Designing an antibody Fv against a Pseudomonas DUF5629 protein

The surface our binder covers runs from a short helix, through a loop, and across the exposed faces of several strands, mixing hydrophobic side chains with charged ones. It belongs to a DUF5629 domain-containing protein from the Pseudomonas syringae group. Every structure and binding outcome here is computed, and none is measured.

The target sequence is: MTTTPTTLLAALEATTMLEIDGLHAWDFSLGDELNVECMDGRERKVWRFSKAQVDAATFDESLQSWVINDGNADHRIICLDAFTPSDEDDSAQD

The starting Fv is: VH: QVQLQQSGAELMKPGASVKISCKATGYSNVGLVIAWVKQRPGHGLEWIGEILVRPGRTNYNEKFKGKATFTADTSSNTAYMQLSSLTSEDSAVYYCARLLKLYNVFKYWGQGTTLTVSS VL: DIQMTQTTSSLSASLGDRVTISCRASQDIDGYLNWYQQKPDGTVKLLIYYTDFLQSGVPSRFSGSGSGTDYSLTISNLEQEDIATYFCQQGYSEPLTFGGGTKLEIK

In silico complex, binder last:
Amino acid sequence: MTTTPTTLLAALEATTMLEIDGLHAWDFSLGDELNVECMDGRERKVWRFSKAQVDAATFDESLQSWVINDGNADHRIICLDAFTPSDEDDSAQD
Amino acid sequence: QVQLQQSGAELMKPGASVKISCKATGYSNVGLVIAWVKQRPGHGLEWIGEILVRPGRTNYNEKFKGKATFTADTSSNTAYMQLSSLTSEDSAVYYCARLLKLYNVFKYWGQGTTLTVSS
Amino acid sequence: DIQMTQTTSSLSASLGDRVTISCRASQDIDGYLNWYQQKPDGTVKLLIYYTDFLQSGVPSRFSGSGSGTDYSLTISNLEQEDIATYFCQQGYSEPLTFGGGTKLEIK
Repeated sequence: MTTTPTTLLAALEATTMLEIDGLHAWDFSLGDELNVECMDGRERKVWRFSKAQVDAATFDESLQSWVINDGNADHRIICLDAFTPSDEDDSAQD
Repeated sequence: QVQLQQSGAELMKPGASVKISCKATGYSNVGLVIAWVKQRPGHGLEWIGEILVRPGRTNYNEKFKGKATFTADTSSNTAYMQLSSLTSEDSAVYYCARLLKLYNVFKYWGQGTTLTVSS
Repeated sequence: DIQMTQTTSSLSASLGDRVTISCRASQDIDGYLNWYQQKPDGTVKLLIYYTDFLQSGVPSRFSGSGSGTDYSLTISNLEQEDIATYFCQQGYSEPLTFGGGTKLEIK
């Protein structure tokens, strides 16, 4: 994973895990819409974005995140590589 | 919403190879990780590994490297597991499942495929 | 490898009972513990993820608890449809591993 994706769609295709607005998504999928599902404590939160909204997303170099608008507000998405919790201990160094 | 439909039961001879399919319906293959699980009586459930269907990135349990090979067809949203050099130890029910990596949880399961290896 | 132990392989209970199924990990798994139900016909479904989050569509009579190495699944007000084998599974480290299962029968 040495190349920077040029679109949010390309980044989503290369990742198994993501964050949206600081929350880790436990499930996400792209059908007719991008659906992102998180648990915020015990509250289930779901974001839905059209394919056009995904296509319009832009990468913010200063915050290293994708900005996507749902028609009302901007949301920030970070695409993460797949990992296990134990891998995080090994890779948390610098 | 997501359904995983597996191919039918297989009866195979030792030394042969078999390919089991798992078709995902209900959404596109973005974020689709399909895991494979083996169930034998007396040996419980064993995770074999998984494939990210698009772009086809694989991750294998070391125990099954050389036995199992994963591929995928993104146009049909189908994952495949090939088992090679079959022995009686490969006789089992094999499940595919949608794997969610945050908690490493098997959210949706296919119906299972019974493989019988006998001479 | 993390070994998952369900010391009770088989359990008999009456309709309406409260039952608890135990699962122990060979090391601390930090709450990365999931529960599955396998019906007699082989159908498997997720019940509980990350210790105590209830999967959508699963009846609220199912609950999970635990921490560290010790986890449990509780079924309150047992119903006929709860005849199944219950498996725990750790998601903390690879290889992902399952408990041996606890078969629940209604007497």

Numbering runs sequentially along each chain, with no antibody scheme. Binder residues carry the label VH or VL, and all others belong to the target. Each variant is made from the baseline, the best design so far, and compared with it.

We begin with VH S28R, in CDR-H1, where the serine hydrogen-bonds to the backbone of Leu30. This variant behaves, in the prediction, as a binder equivalent to the baseline. The arginine keeps the backbone-to-backbone bond and lies against Leu30 and Gly31, perhaps making up for the lost hydroxyl. The baseline stays.

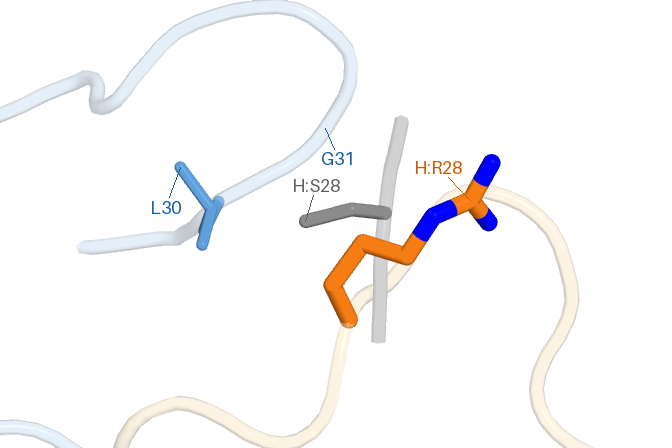
VH S28R beside target Leu30 and Gly31, with the old side chain gray, the new one orange and target residues blue. In every panel, a dashed line is a polar contact in that particular model; the text goes by what most predictions agree on, which may be fewer bonds.

VH S28I replaces the same serine, bonded to Leu30, with a branched hydrophobic residue. The modelled result: no real change in binding. The isoleucine touches Gly31 and the bonds to Leu30 disappear, which suggests they are dispensable.

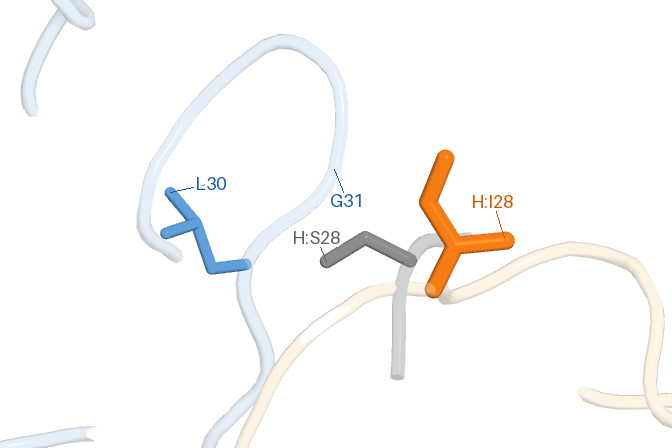
VH S28I with target Leu30 and Gly31.

Next we look at VL Y32M, in CDR-L1, where the tyrosine has no lasting hold on the target. The predicted call is that it does little to binding. Methionine makes no steady contact either, so this position probably lies outside the working interface.

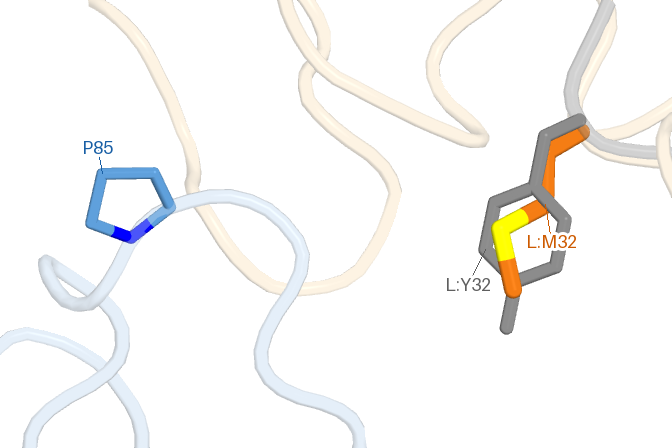
VL Y32M with target Pro85.

VL Y92D puts a negative charge in CDR-L3, replacing another tyrosine without a stable contact. The predicted outcome is essentially unchanged affinity. The aspartate finds no partner, and its charge seems to matter little here.

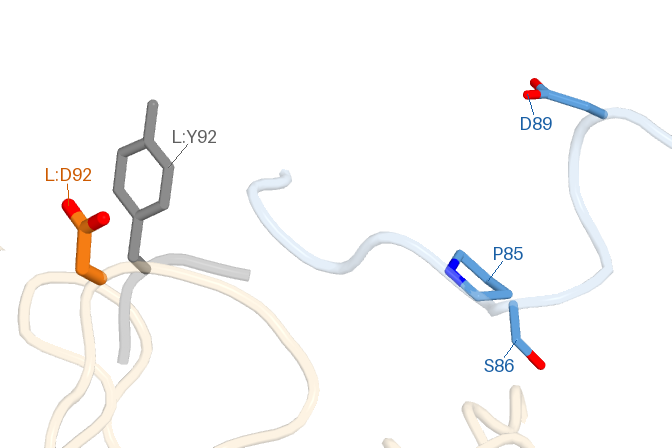
VL Y92D with target Pro85, Ser86 and Asp89.

Here we examine VH K107F, in CDR-H3. The lysine rests against Trp26 and forms salt bridges with Asp27 and Glu37. Predicted binding is greatly diminished, and the complex can no longer be modelled with confidence. A ring could in principle suit the tryptophan, but it cannot pair with acids, so losing the positive charge is a plausible cause. We keep the lysine.

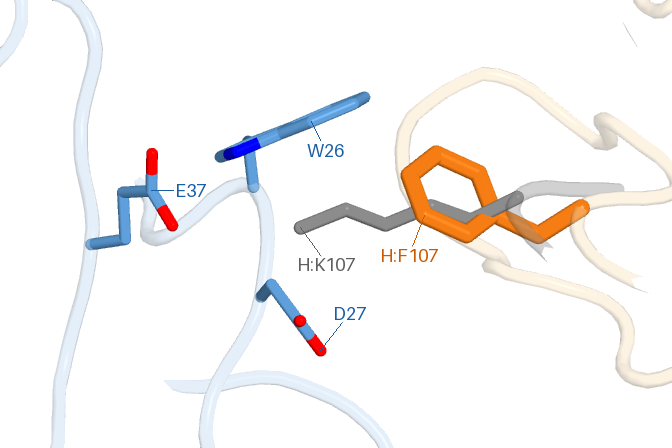
VH K107F with target Trp26, Asp27 and Glu37.

Now take VL G91K, at a CDR-L3 glycine that does not engage the target. The computed verdict is a large loss, with no reliable binding arrangement. Target contacts cannot explain this, though a long, charged side chain might disturb the packing between the Fv's own loops. The glycine stays.

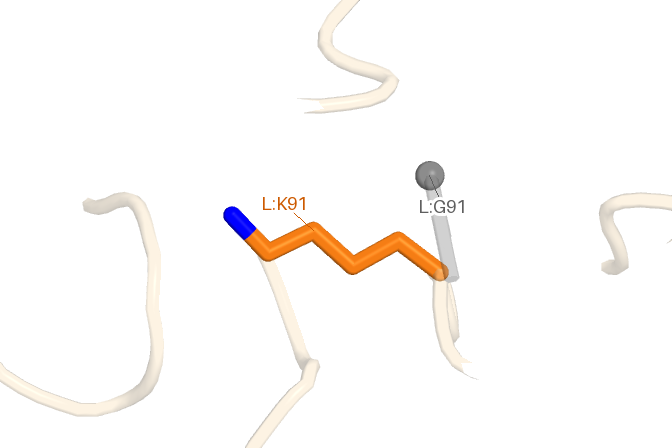
VL G91K, with no target residue close enough to draw.

VH Y27L changes a CDR-H1 tyrosine that lies against Ser29. The variant is predicted to behave much like the baseline. Leucine only grazes Ser29, and VH Ser28 loses its backbone-to-backbone bond with Leu30, again suggesting that this edge of the interface is forgiving.

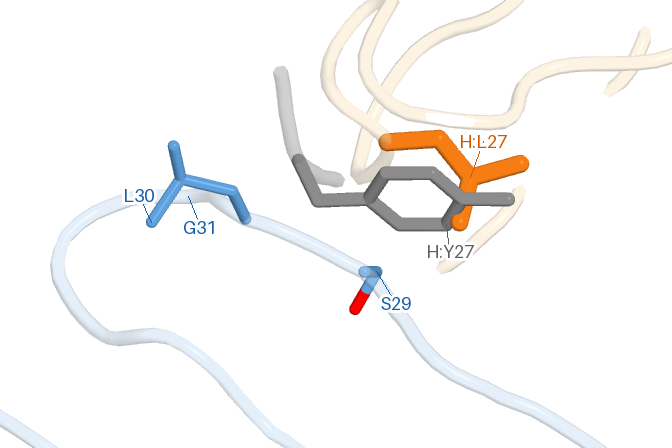
VH Y27L with target Ser29, Leu30 and Gly31.

VL G91A returns to the glycine that has no target partner, adding just a methyl group. The computed result: about the same binding. Alanine also stays clear of the target. Taken with the lysine variant, this suggests that the site accepts a small side chain but objects to bulk or charge.

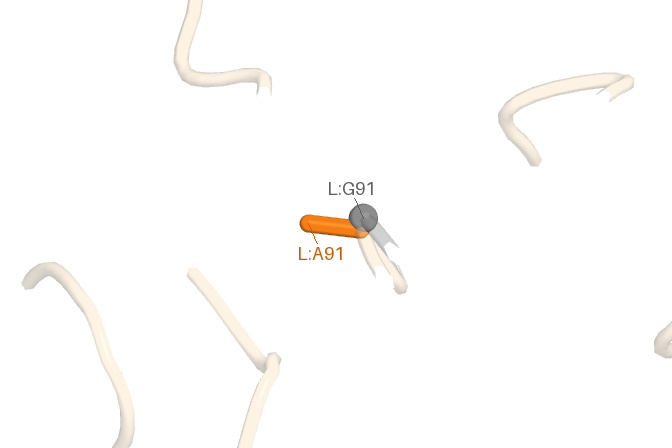
VL G91A, with the old binder laid onto the new pose and no target residue close enough to draw.

Let us look at VH R54N, in CDR-H2, where the arginine leans on Glu13 of the helix and forms a salt bridge with it. The prediction is that binding hardly moves. Asparagine merely brushes Glu13 and Ala14, so the bridge apparently brings little net benefit, as is common for ion pairs exposed to water.

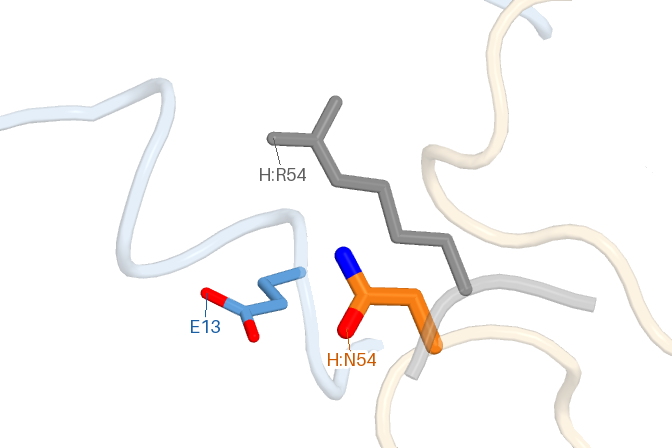
VH R54N with target Glu13.

VL Y49F removes the hydroxyl from a framework tyrosine that sits against Trp26 and Met39. The predicted outcome is a gain of affinity. Phenylalanine keeps both contacts, and nearby VL Leu54 gains a backbone hydrogen bond to Arg44. A purely hydrophobic ring may fit better between these greasy side chains, with no hydroxyl to satisfy. This variant becomes the baseline.

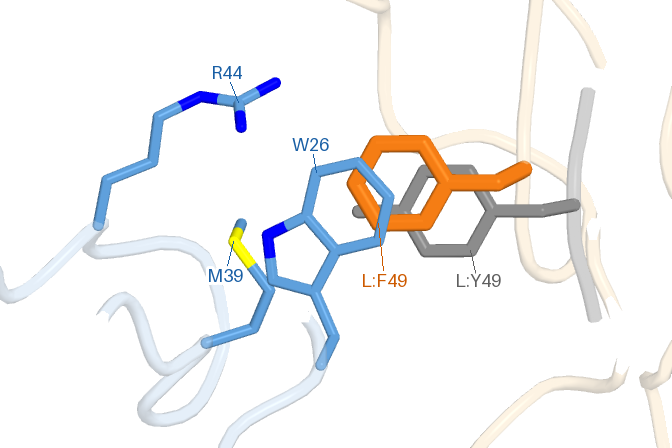
VL Y49F with target Trp26, Met39 and Arg44.

Consider VH L100Q, where the CDR-H3 leucine nestles against Trp26 and Asp27. Modelled binding is sharply diminished. Glutamine still touches Trp26 and even hydrogen-bonds to its backbone, but the Asp27 contact goes, as does that between VL Phe49 and Met39. The new bond probably cannot repay the cost of burying a polar amide in a hydrophobic spot. We retain the leucine.

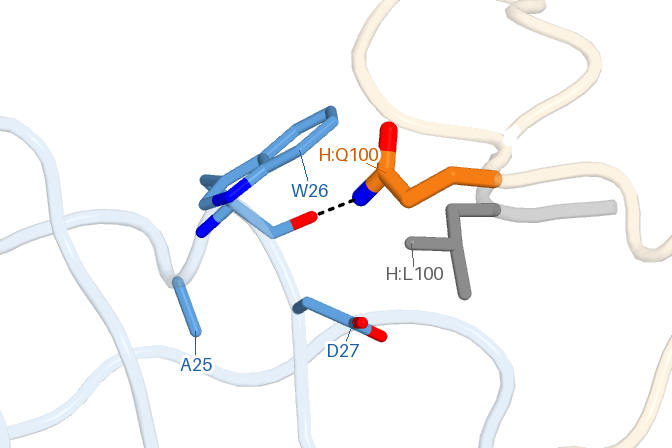
VH L100Q with target Ala25, Trp26 and Asp27.

Along the same loop, VH L102H replaces a leucine that contacts His24 and Trp26. The predicted verdict is a gain. Histidine keeps both neighbours and adds Ala25, while VH Arg57 picks up a hydrogen bond to the backbone of Ala14. A flat, partly polar ring may match this stretch of the target better than a branched chain. We carry it forward alongside VL Y49F.

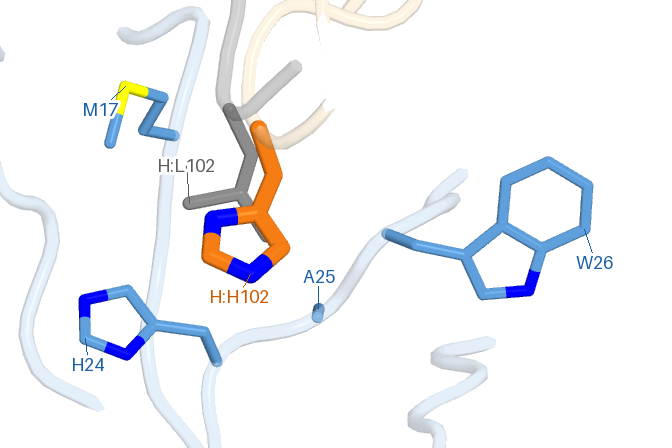
VH L102H with target Met17, His24, Ala25 and Trp26.

VH R54A cuts the arginine that pairs with Glu13 down to a methyl group. This variant behaves as an improved binder in the model. Alanine still touches Glu13, while VH Leu52 gains contact with Thr15 and VH Val30 with Ser29. Since asparagine gave no such benefit, albeit on an earlier baseline, a very small, nonpolar side chain may be what lets the loop settle. The alanine joins the baseline.

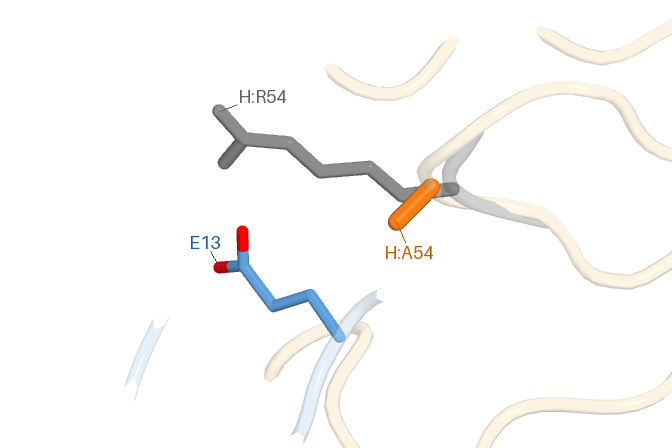
VH R54A with target Glu13.

VH R98Q removes a CDR-H3 arginine that forms a salt bridge with Asp27 and a hydrogen bond to the backbone of Phe28. The expected result: binding about unchanged. Glutamine holds neither partner. A new backbone bond between VH Gly31 and Leu12 may compensate, and VH Lys107 remains to pair with Asp27. The baseline keeps its arginine.

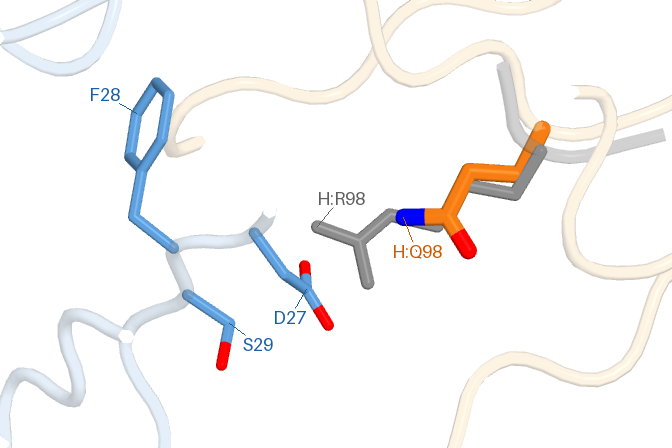
VH R98Q with target Asp27, Phe28 and Ser29.

We turn to VH L52F, where the CDR-H2 leucine covers Ala14, Thr15 and Thr16. The predicted call is that it reduces binding. Phenylalanine covers the same residues, but VH Arg57 loses its bond to Ala14 and VH Val30 its contact with Ser29. The larger ring may push its neighbours away from the target, and the leucine stays.

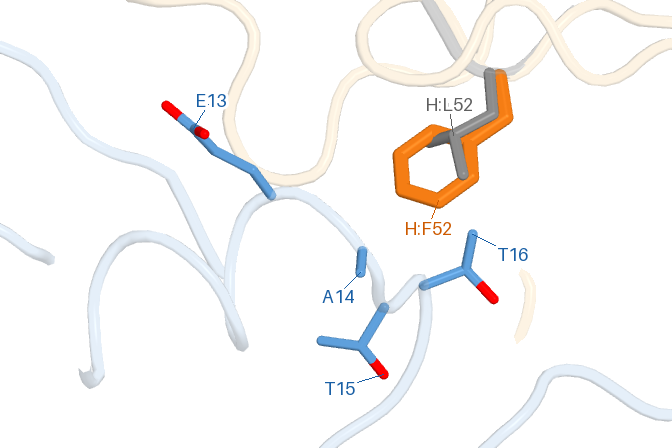
VH L52F with target Glu13, Ala14, Thr15 and Thr16, the old binder laid onto the new pose.

With VL Q55Y, we replace a CDR-L2 glutamine that only skims Trp26. The computed outcome is no appreciable change in affinity. Tyrosine makes fuller contact with Trp26, but that side chain is already well surrounded, so another ring may add little. It is not carried forward.

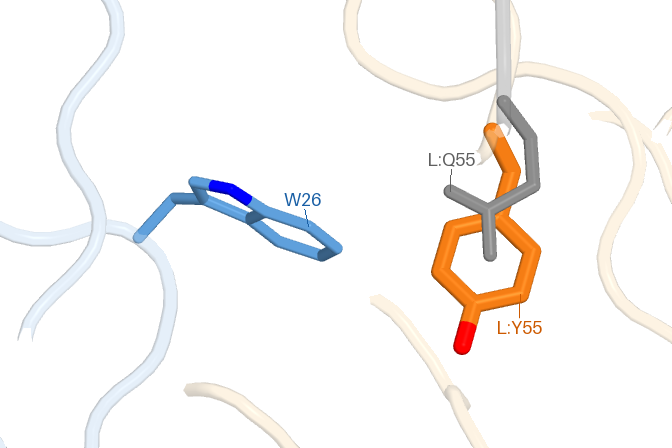
VL Q55Y with target Trp26.

Here is VH Y27W, at a tyrosine that in this baseline lightly touches Ser29 and Leu30. Predicted binding is largely unaffected. Tryptophan touches them just as lightly, and as with leucine, the choice of side chain seems to matter little. The baseline stands.

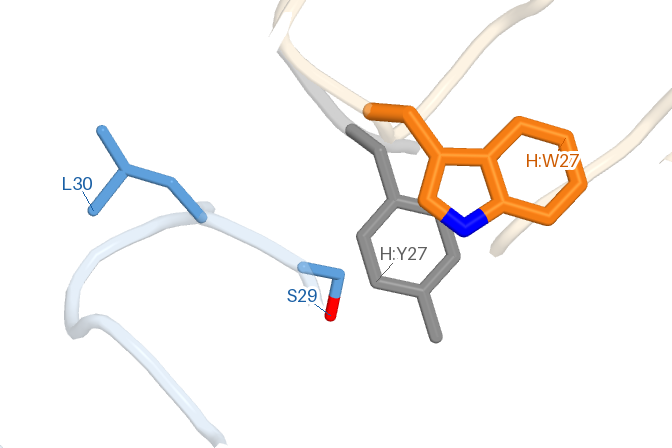
VH Y27W with target Ser29 and Leu30.

The best design overall combines VH R54A/L102H with VL Y49F. It is predicted to bind far better than the starting Fv, through a confidently modelled interface.

Its sequence is: VH: QVQLQQSGAELMKPGASVKISCKATGYSNVGLVIAWVKQRPGHGLEWIGEILVAPGRTNYNEKFKGKATFTADTSSNTAYMQLSSLTSEDSAVYYCARLLKHYNVFKYWGQGTTLTVSS VL: DIQMTQTTSSLSASLGDRVTISCRASQDIDGYLNWYQQKPDGTVKLLIFYTDFLQSGVPSRFSGSGSGTDYSLTISNLEQEDIATYFCQQGYSEPLTFGGGTKLEIK

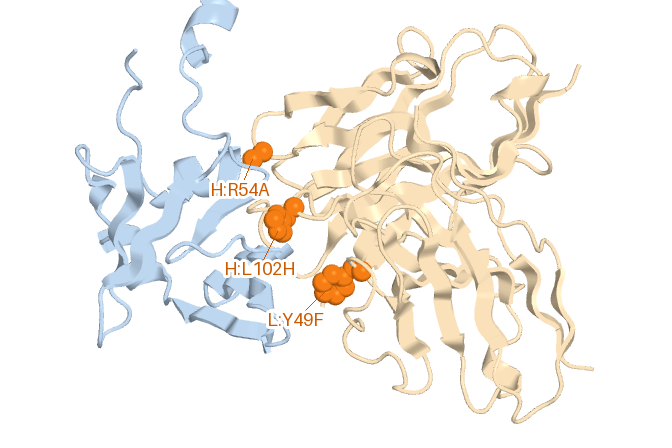
The whole final complex, with the target pale blue, the binder pale orange and the side chains that differ from the start as orange spheres.

So what does this target want? The predictions favor an interface built around Trp26, with hydrophobic leucine at VH 100, phenylalanine at VL 49 reaching to Met39, and histidine at VH 102 along His24 and Ala25. They favor lysine at VH 107, which both lies against the tryptophan and pairs with Asp27. At the helix and the loop after it, they prefer modest sizes: alanine at VH 54 and leucine at VH 52.

They argue against a polar amide at VH 100, trading the VH 107 charge for a ring, extra bulk at VH 52, and a long, charged residue at VL 91. VH 27 and 28 and VL 32, 55 and 92 tolerate the substitutions tried. Even the salt bridges from VH 54 and VH 98 appear dispensable, so in these models a contact's presence alone says little about its worth.